# Side-chain swaps in a nanobody against a DUF424 family protein

The surface covered by this nanobody lies on a DUF424 family protein from Thermoplasmata. It comprises an exposed strand edge, the loop leading into it, and a neighboring patch of strand and helix side chains. The binder reaches it mainly through CDR3, its third hypervariable loop.

Target sequence: MSGTFYFKEHKHPKETLFAICDSEILGETFRDGDIRITVEESFYGGDLIEEVDLRSVIGSFTIINIVGNRAVDLAIEEGIIDPECVIVIGGVKHAQAVTL

Starting nanobody: QVKLEESGGGSVQAGGSLRLSCAASGHTINIIEMGWFRQVPGKEREGVARIRTGDGSTWYADSVRDRFTISQDNAKNTVYLQMNSLKLEDTAIYYCTLDKADEINPGIVRKVWGQGTQVTVSS

Here is the predicted structure of the unmutated complex.
């Protein structure tokens, strides 16, 4: 059973950031007009994990940054992302959330 | 916000040269690329040249390769386009652009456009 998401934790002195993307879009670029998003391997290319593992680790972040239709939909299901805060760039959903 | 100012456009005879300049001012953090597009009336804008601010790597459209050279002054957030061996087909409005990365998600990049400067090549 192959993993379906990349998950990377970025720890800093005052914050923990989770970077998550659908596994199939790592390294790709999506464009709409003057805006583009690149799913950078250096930012998103962490552990390859399955859905159940992702649901179990989402909880202790200051910032979460998600790219991908499946990953964003999962985060909405978990109550972490407000659907009204989702943007779409080149057919791909992106969302961020910050906890203070 | 960030602002672009182009200069150096004008009229020149075919075979001549022009040098365009473009300076970014204002909120100039996270500029990752600068470049030039051009537009002939009735046609879509097309990329001409671009330069990555970090490592200086360049790209050129095939139609201008070996005739145009893009360069940068990193300290001034300024790029230049040296246009040699100009042809009638190079007549266009030339737009400076920059790509600015988002502070939180550096994978999100927005392109900003200058006002454009006219280049006219005559025989």
């Amino acid at each position: 059973m192959s993993g379906t998401f990349y998950f990377k934790e970025h720890k800093h002195p005052k914050e923990t950031l989770f970077a998550i993307c659908d596994s199939e879009i790592l390294g790709e670029t999506f464009r709409d007009g003057d805006i583009r998003i690149t799913v950078e391997e250096s930012f998103y290319g962490g552990d390859l994990i399955e859905e159940v593992d992702l649901r179990s680790v989402i909880g202790s972040f200051t910032i979460i940054n998600i790219v991908g239709n499946r990953a964003v939909d999962l985060a909405i299901e978990e109550g972490i992302i407000d659907p009204e805060c989702v943007i779409v760039i080149g057919g791909v959903k992106h969302a961020q959330a910050v906890t203070l | 916000q960030v602002k672009l100012e182009e200069s150096g456009g004008g009229s020149v005879q075919a075979g001549g040269s022009l040098r365009l300049s473009c300076a970014a001012s204002g909120h100039t953090i996270n500029i990752i690329e600068m470049g030039w597009f051009r537009q002939v009336p009735g046609k879509e804008r097309e990329g001409v040249a671009r330069i990555r601010t970090g490592d200086g790597s360049t790209w050129y459209a095939d139609s201008v390769r070996d005739r145009f050279t893009i360069s940068q002054d990193n300290a001034k957030n300024t790029v230049y386009l040296q246009m040699n061996s100009l042809k009638l087909e190079d007549t266009a409005i030339y737009y400076c652009t920059l790509d600015k990365a988002d502070e939180i998600n550096p994978g999100i990049v927005r392109k900003v456009w200058g006002q454009g400067t006219q280049v006219t090549v005559s025989s």

All structures here are computed, and every change in binding is a prediction rather than a measurement. Residues are numbered sequentially along each chain, not by an antibody scheme. Each mutant is made from, and compared with, the current lead, meaning the best design so far.

## CDR3 along the strand edge and the adjacent patch

The first mutant is p.Asn105Ile. Binder Asn105 hydrogen-bonds to target Tyr44, Asn65 and His94, and rests against Asn65. The calculation has no clear preference, so the starting design remains the lead. Ile105 gives up those bonds and lies against His94, which binder Ile108 ceases to contact, while binder Pro106 meets target Phe43. New nonpolar contact may roughly offset the lost interactions.

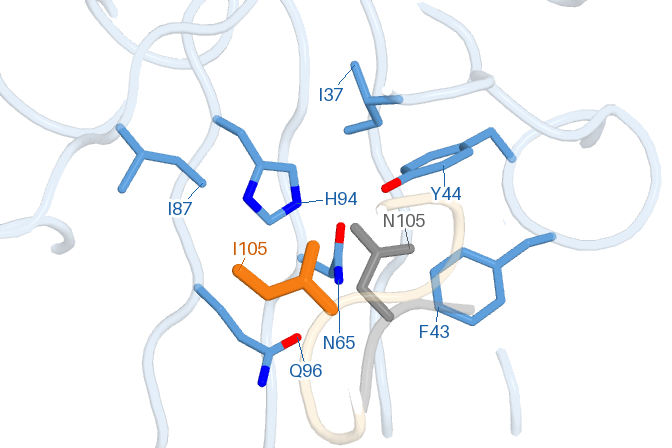
The p.Asn105Ile swap, with the old side chain gray, the new one orange, and target residues including Tyr44, Asn65 and His94 blue. Only one of the repeated predictions is pictured each time, with dashes for its possible hydrogen bonds; the text goes by what most predictions agree on, which may be fewer bonds.

In p.Arg110Tyr, an aromatic ring replaces a binder arginine that leans on target Ile35. The mutant is inferior by the score and is dropped. Tyrosine also leans on Ile35, so the contacts do not explain the decline.

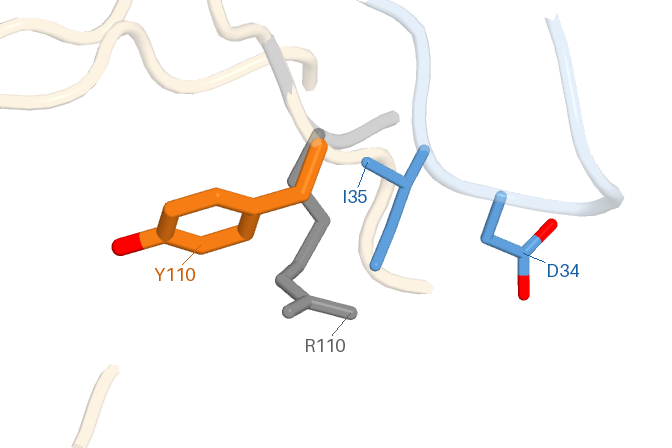
The p.Arg110Tyr swap beside target Asp34 and Ile35.

Binder Ile104 only grazes target Gln96, and p.Ile104Trp enlarges it considerably. The score is essentially unchanged, and isoleucine stays. The indole reaches target Ile63, but this added contact appears to bring no net benefit.

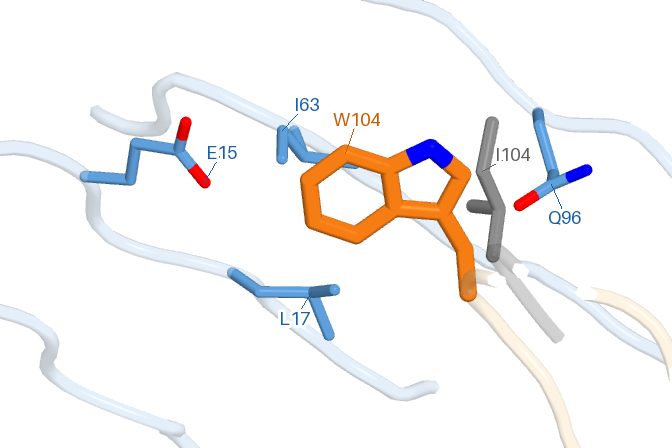
The p.Ile104Trp swap with target Glu15, Leu17, Ile63 and Gln96.

The swap p.Gly107Asn adds a side chain where the binder makes a main-chain hydrogen bond with target Thr38. It is favored by the calculation and becomes the current lead. Asn107 keeps that bond and settles against target Ile37, probably filling space that glycine leaves empty.

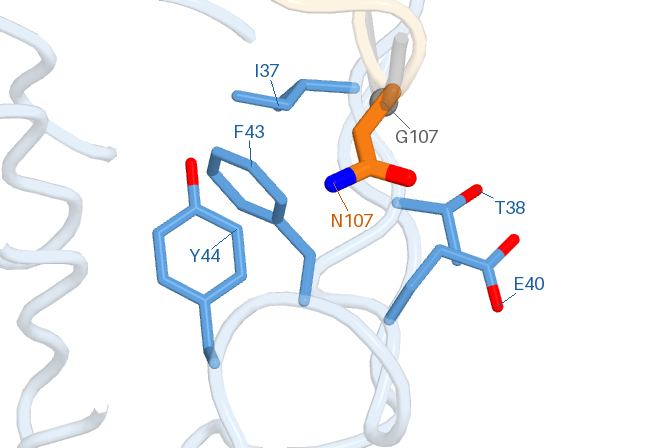
The p.Gly107Asn swap near target Ile37, Thr38, Phe43 and Tyr44.

## The target segment from Asp34 to Arg36

Binder Lys111, altered in p.Lys111Tyr, pairs its backbone with that of target Asp34 and also lies against that residue. This mutant is strongly disfavored, and lysine is kept. Tyrosine preserves both contacts, so they leave the loss unexplained. One possibility is that a positive charge matters beside the acidic Asp34.

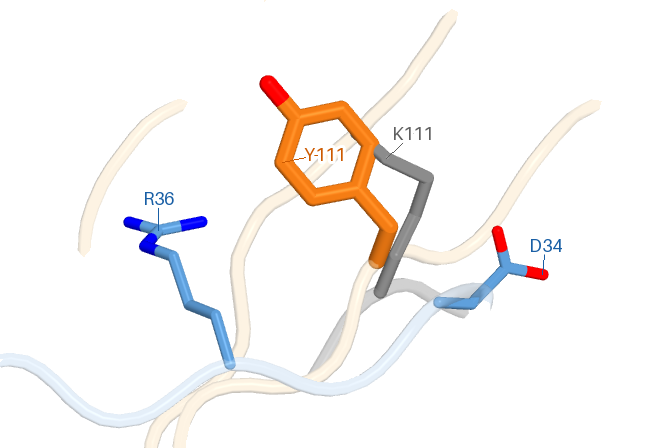
The p.Lys111Tyr swap with target Asp34 and Arg36.

With p.Arg110Ile, the binder arginine resting on target Ile35 becomes a shorter, branched hydrocarbon. The result is inferior to the current lead and is not retained. Ile110 makes only glancing contact with target Asp34 and Ile35. Reduced packing or lost polarity could be responsible, and this swap does not separate them.

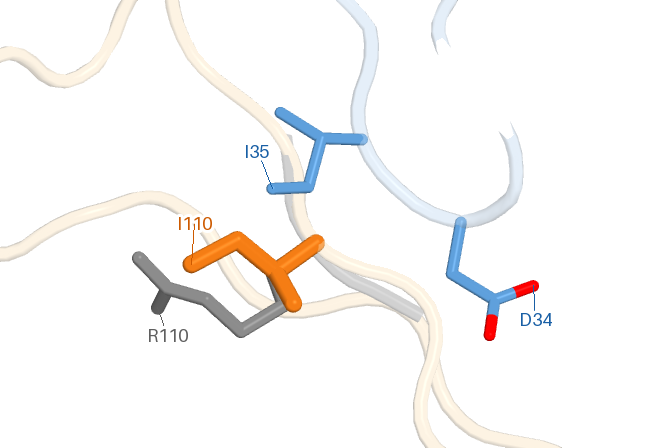
The p.Arg110Ile swap next to target Asp34 and Ile35.

The mutant p.Val109Ile extends a binder residue that shares a backbone hydrogen bond with target Arg36 and sits against it. The two designs score about alike, so valine remains. Isoleucine reproduces both interactions, suggesting that the extra carbon fits but has little to add.

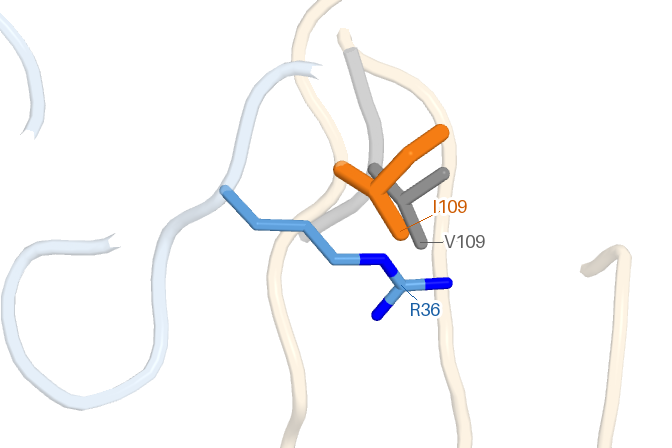
The p.Val109Ile swap alongside target Arg36.

Target Arg36 also forms a salt bridge with binder Asp99, the residue replaced in p.Asp99His. The calculation disfavors the swap, and the lead stands. Histidine scarcely reaches Arg36 and has no negative charge to offer it, making the lost ion pair the likely cause.

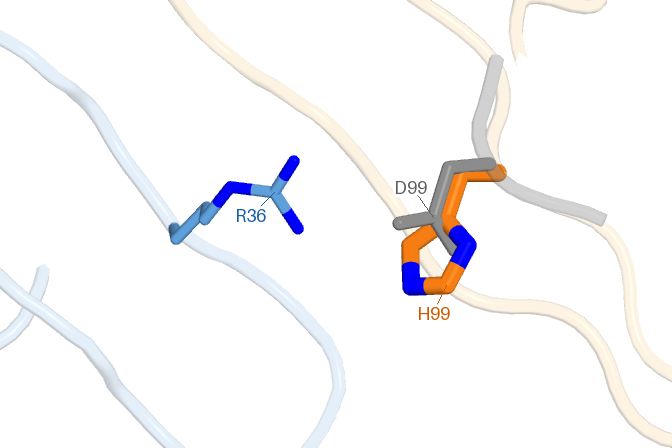
The p.Asp99His swap opposite target Arg36.

## Around target His94, Ile37 and Ile35

In the current lead, binder Asn105 hydrogen-bonds to target His94 and rests against it; p.Asn105Asp turns its amide into a carboxylate. The mutant is superior by the score and is carried forward, together with Asn107. Asp105 keeps the His94 contacts and adds a hydrogen bond to target Asn65. Nearby, the backbone of binder Ile104 bonds to target Gln96, and binder Asn107 meets target Phe43. A charged acceptor of similar size may seat this stretch of the loop better, although the neutral isoleucine result shows that hydrogen bonding is not the only workable option here.

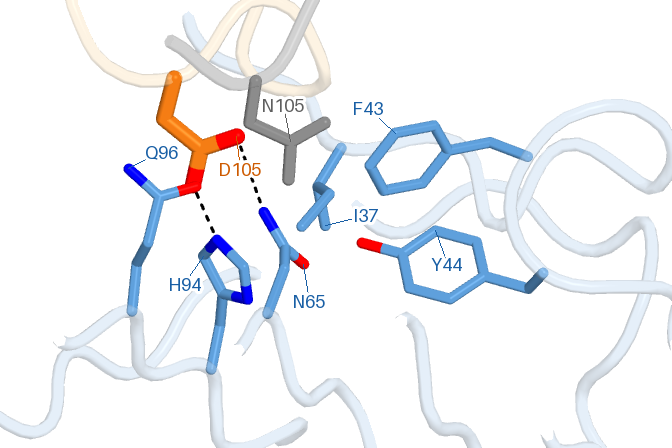
The p.Asn105Asp swap among target Phe43, Tyr44, Asn65, His94 and Gln96.

Binder Ile108 now lies against target Ile89 and His94, and p.Ile108Tyr puts a phenol ring in its place. This design is far inferior and is discarded. Tyr108 touches target Ile35, Ile87 and Ile89 but loses His94. The site probably suits a compact aliphatic group better than a long, flat ring with a polar tip, even one that reaches more neighbors.

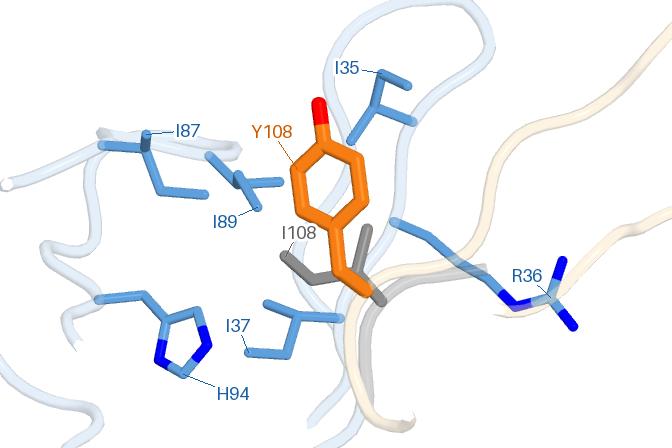
The p.Ile108Tyr swap amid target Ile35, Ile87, Ile89 and His94.

The swap p.Arg110Tyr recurs on the updated lead, where the arginine still contacts target Ile35. It is again disfavored and set aside. Tyrosine maintains the Ile35 contact, while the bond from the binder's Ile104 backbone to target Gln96 disappears. That loss is unlikely to be the whole explanation, since the earlier tyrosine mutant declines without it.

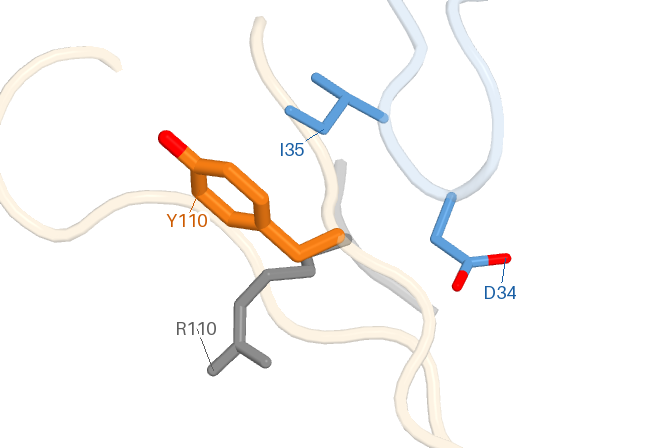
Target Asp34 and Ile35 beside the p.Arg110Tyr swap.

Binder Asn107 by this stage sits against target Ile37, Phe43 and Tyr44, and p.Asn107Ile makes it nonpolar. The calculation favors this mutant, which takes over as the current lead. Ile107 retains those neighbors and adds target His94. Elsewhere, binder Asp105 gains contact with target Gln96, and binder Ile108 loses target Ile89. A branched hydrocarbon plausibly matches this aliphatic and aromatic patch better than an amide does.

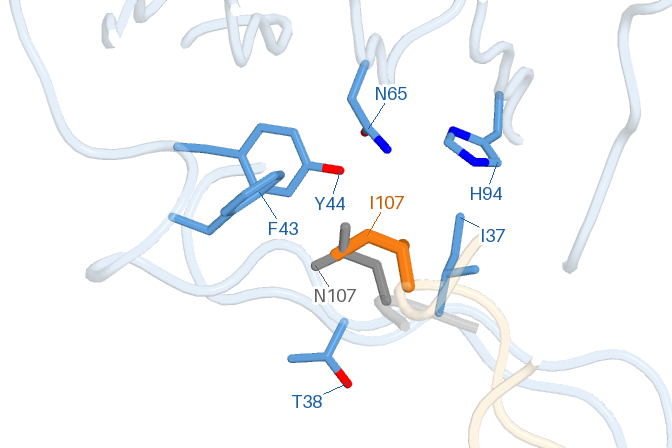
The p.Asn107Ile swap with target Ile37, Phe43, Tyr44 and His94.

In p.Arg110Thr, a small hydroxyl-bearing residue replaces the binder arginine lying on target Ile35. The score stays about level, and arginine is retained. Like isoleucine before it, threonine only brushes target Asp34 and Ile35, so close contact with Ile35 seems dispensable. The position may prefer polar side chains to large hydrophobic ones, though these variants are made on different leads.

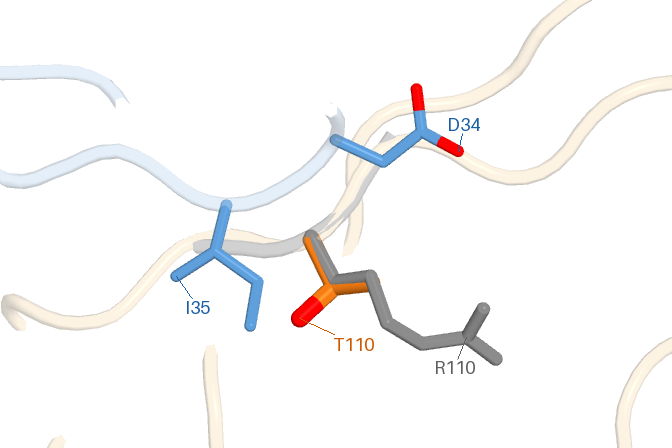
The p.Arg110Thr swap near target Asp34 and Ile35.

The swap p.Ile107Leu moves the branch point of the binder side chain that touches target Ile37, Phe43, Tyr44 and His94. Leucine is inferior by the score, leaving Ile107 in place. It loses His94 but holds the other contacts, and binder Ile108 regains target Ile89. Because the two side chains are isomers, the difference probably comes from shape rather than hydrophobicity.

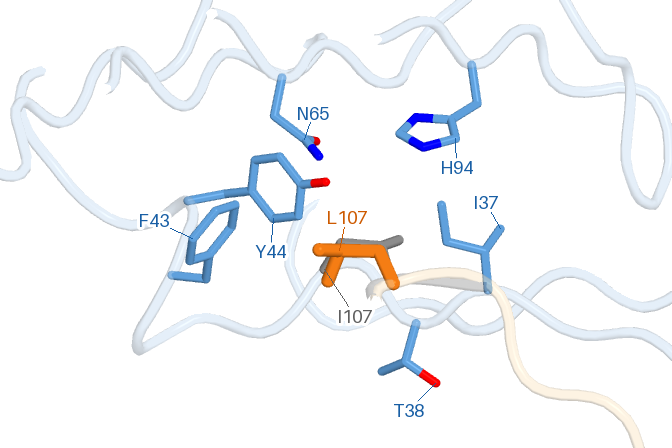
The p.Ile107Leu swap facing target Ile37, Phe43, Tyr44 and His94.

## The binder's neighbors of target Arg36

Binder Val109 lies along target Arg36, with their backbones hydrogen-bonded, and p.Val109Thr exchanges one of its methyl groups for a hydroxyl. The swap is disfavored by the calculation and is not adopted. Both contacts persist and give no direct explanation. Given that isoleucine is tolerated, a nonpolar group may be the better partner for the hydrocarbon stem of the arginine.

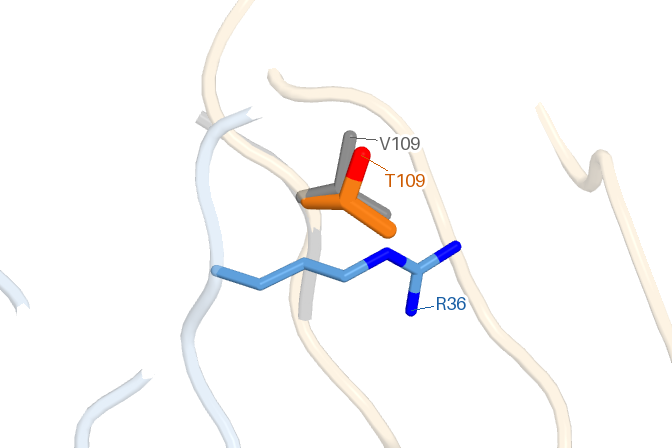
The p.Val109Thr swap beside target Arg36.

The mutant p.Asp99Trp places a bulky aromatic residue where the binder forms its salt bridge with target Arg36. It scores as inferior, so aspartate stays. Trp99 spreads over target Asp34, Ile35 and Arg36, and a close approach between the positive charges of binder Lys111 and target Arg36 is relieved. These apparent gains seem not to repay the missing salt bridge, in agreement with the histidine result.

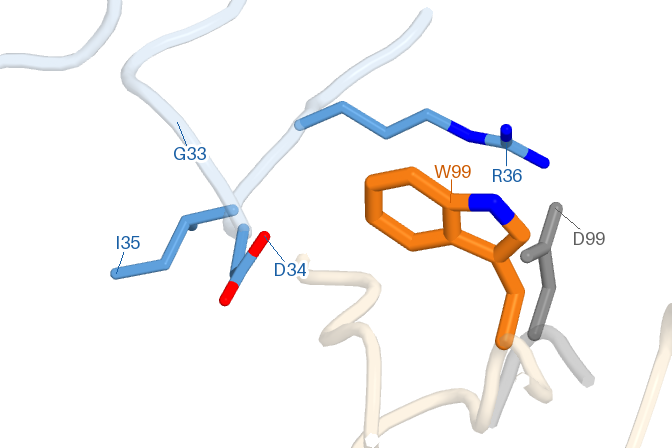
The p.Asp99Trp swap with target Gly33, Asp34, Ile35 and Arg36.

## The whole interface

The best design overall is p.Asn105Asp/p.Gly107Ile, with position 107 reached by way of asparagine. It is far superior to the starting nanobody by the score, and its interface is predicted with confidence.

Final nanobody: QVKLEESGGGSVQAGGSLRLSCAASGHTINIIEMGWFRQVPGKEREGVARIRTGDGSTWYADSVRDRFTISQDNAKNTVYLQMNSLKLEDTAIYYCTLDKADEIDPIIVRKVWGQGTQVTVSS

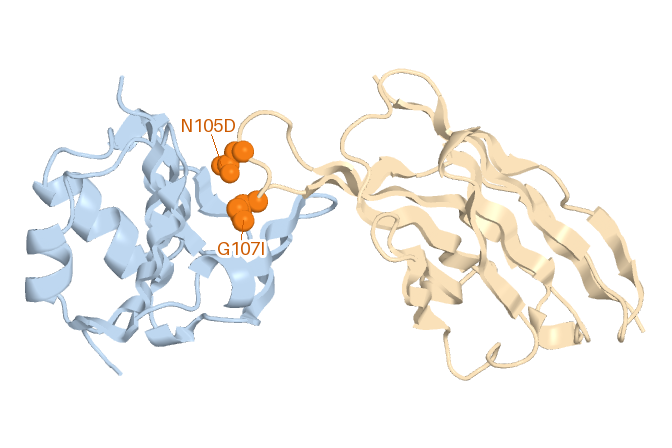
The final complex, with the target pale blue, the binder pale orange, and the side chains that differ from the start shown as orange spheres.

The predictions favor a binder whose CDR3 runs along the target's strand edge, with the backbones of binder Val109 and Lys111 bonded to target Arg36 and Asp34, respectively. Framework Trp113 of the binder also hydrogen-bonds to Asp34, although no swap tests its contribution.

The computed gains come from binder positions 105 and 107. Aspartate does best at 105, where it bonds to target Asn65 and His94. Isoleucine does best at 107, where it fits against target Ile37, Phe43, Tyr44 and His94. Around these, the calculation prefers a binder that keeps isoleucine at 108, valine or isoleucine at 109, lysine at 111, and aspartate at 99 to pair with target Arg36. There is more latitude at 104, which accepts tryptophan, and at 110, which accepts threonine.

The predictions weigh most heavily against tyrosine at 108 or 111. They also disfavor histidine or tryptophan at 99, leucine at 107, threonine at 109, and tyrosine or isoleucine at 110. No swap to an aromatic residue improves predicted binding, and this surface appears to reward matched shape and charge more than added bulk.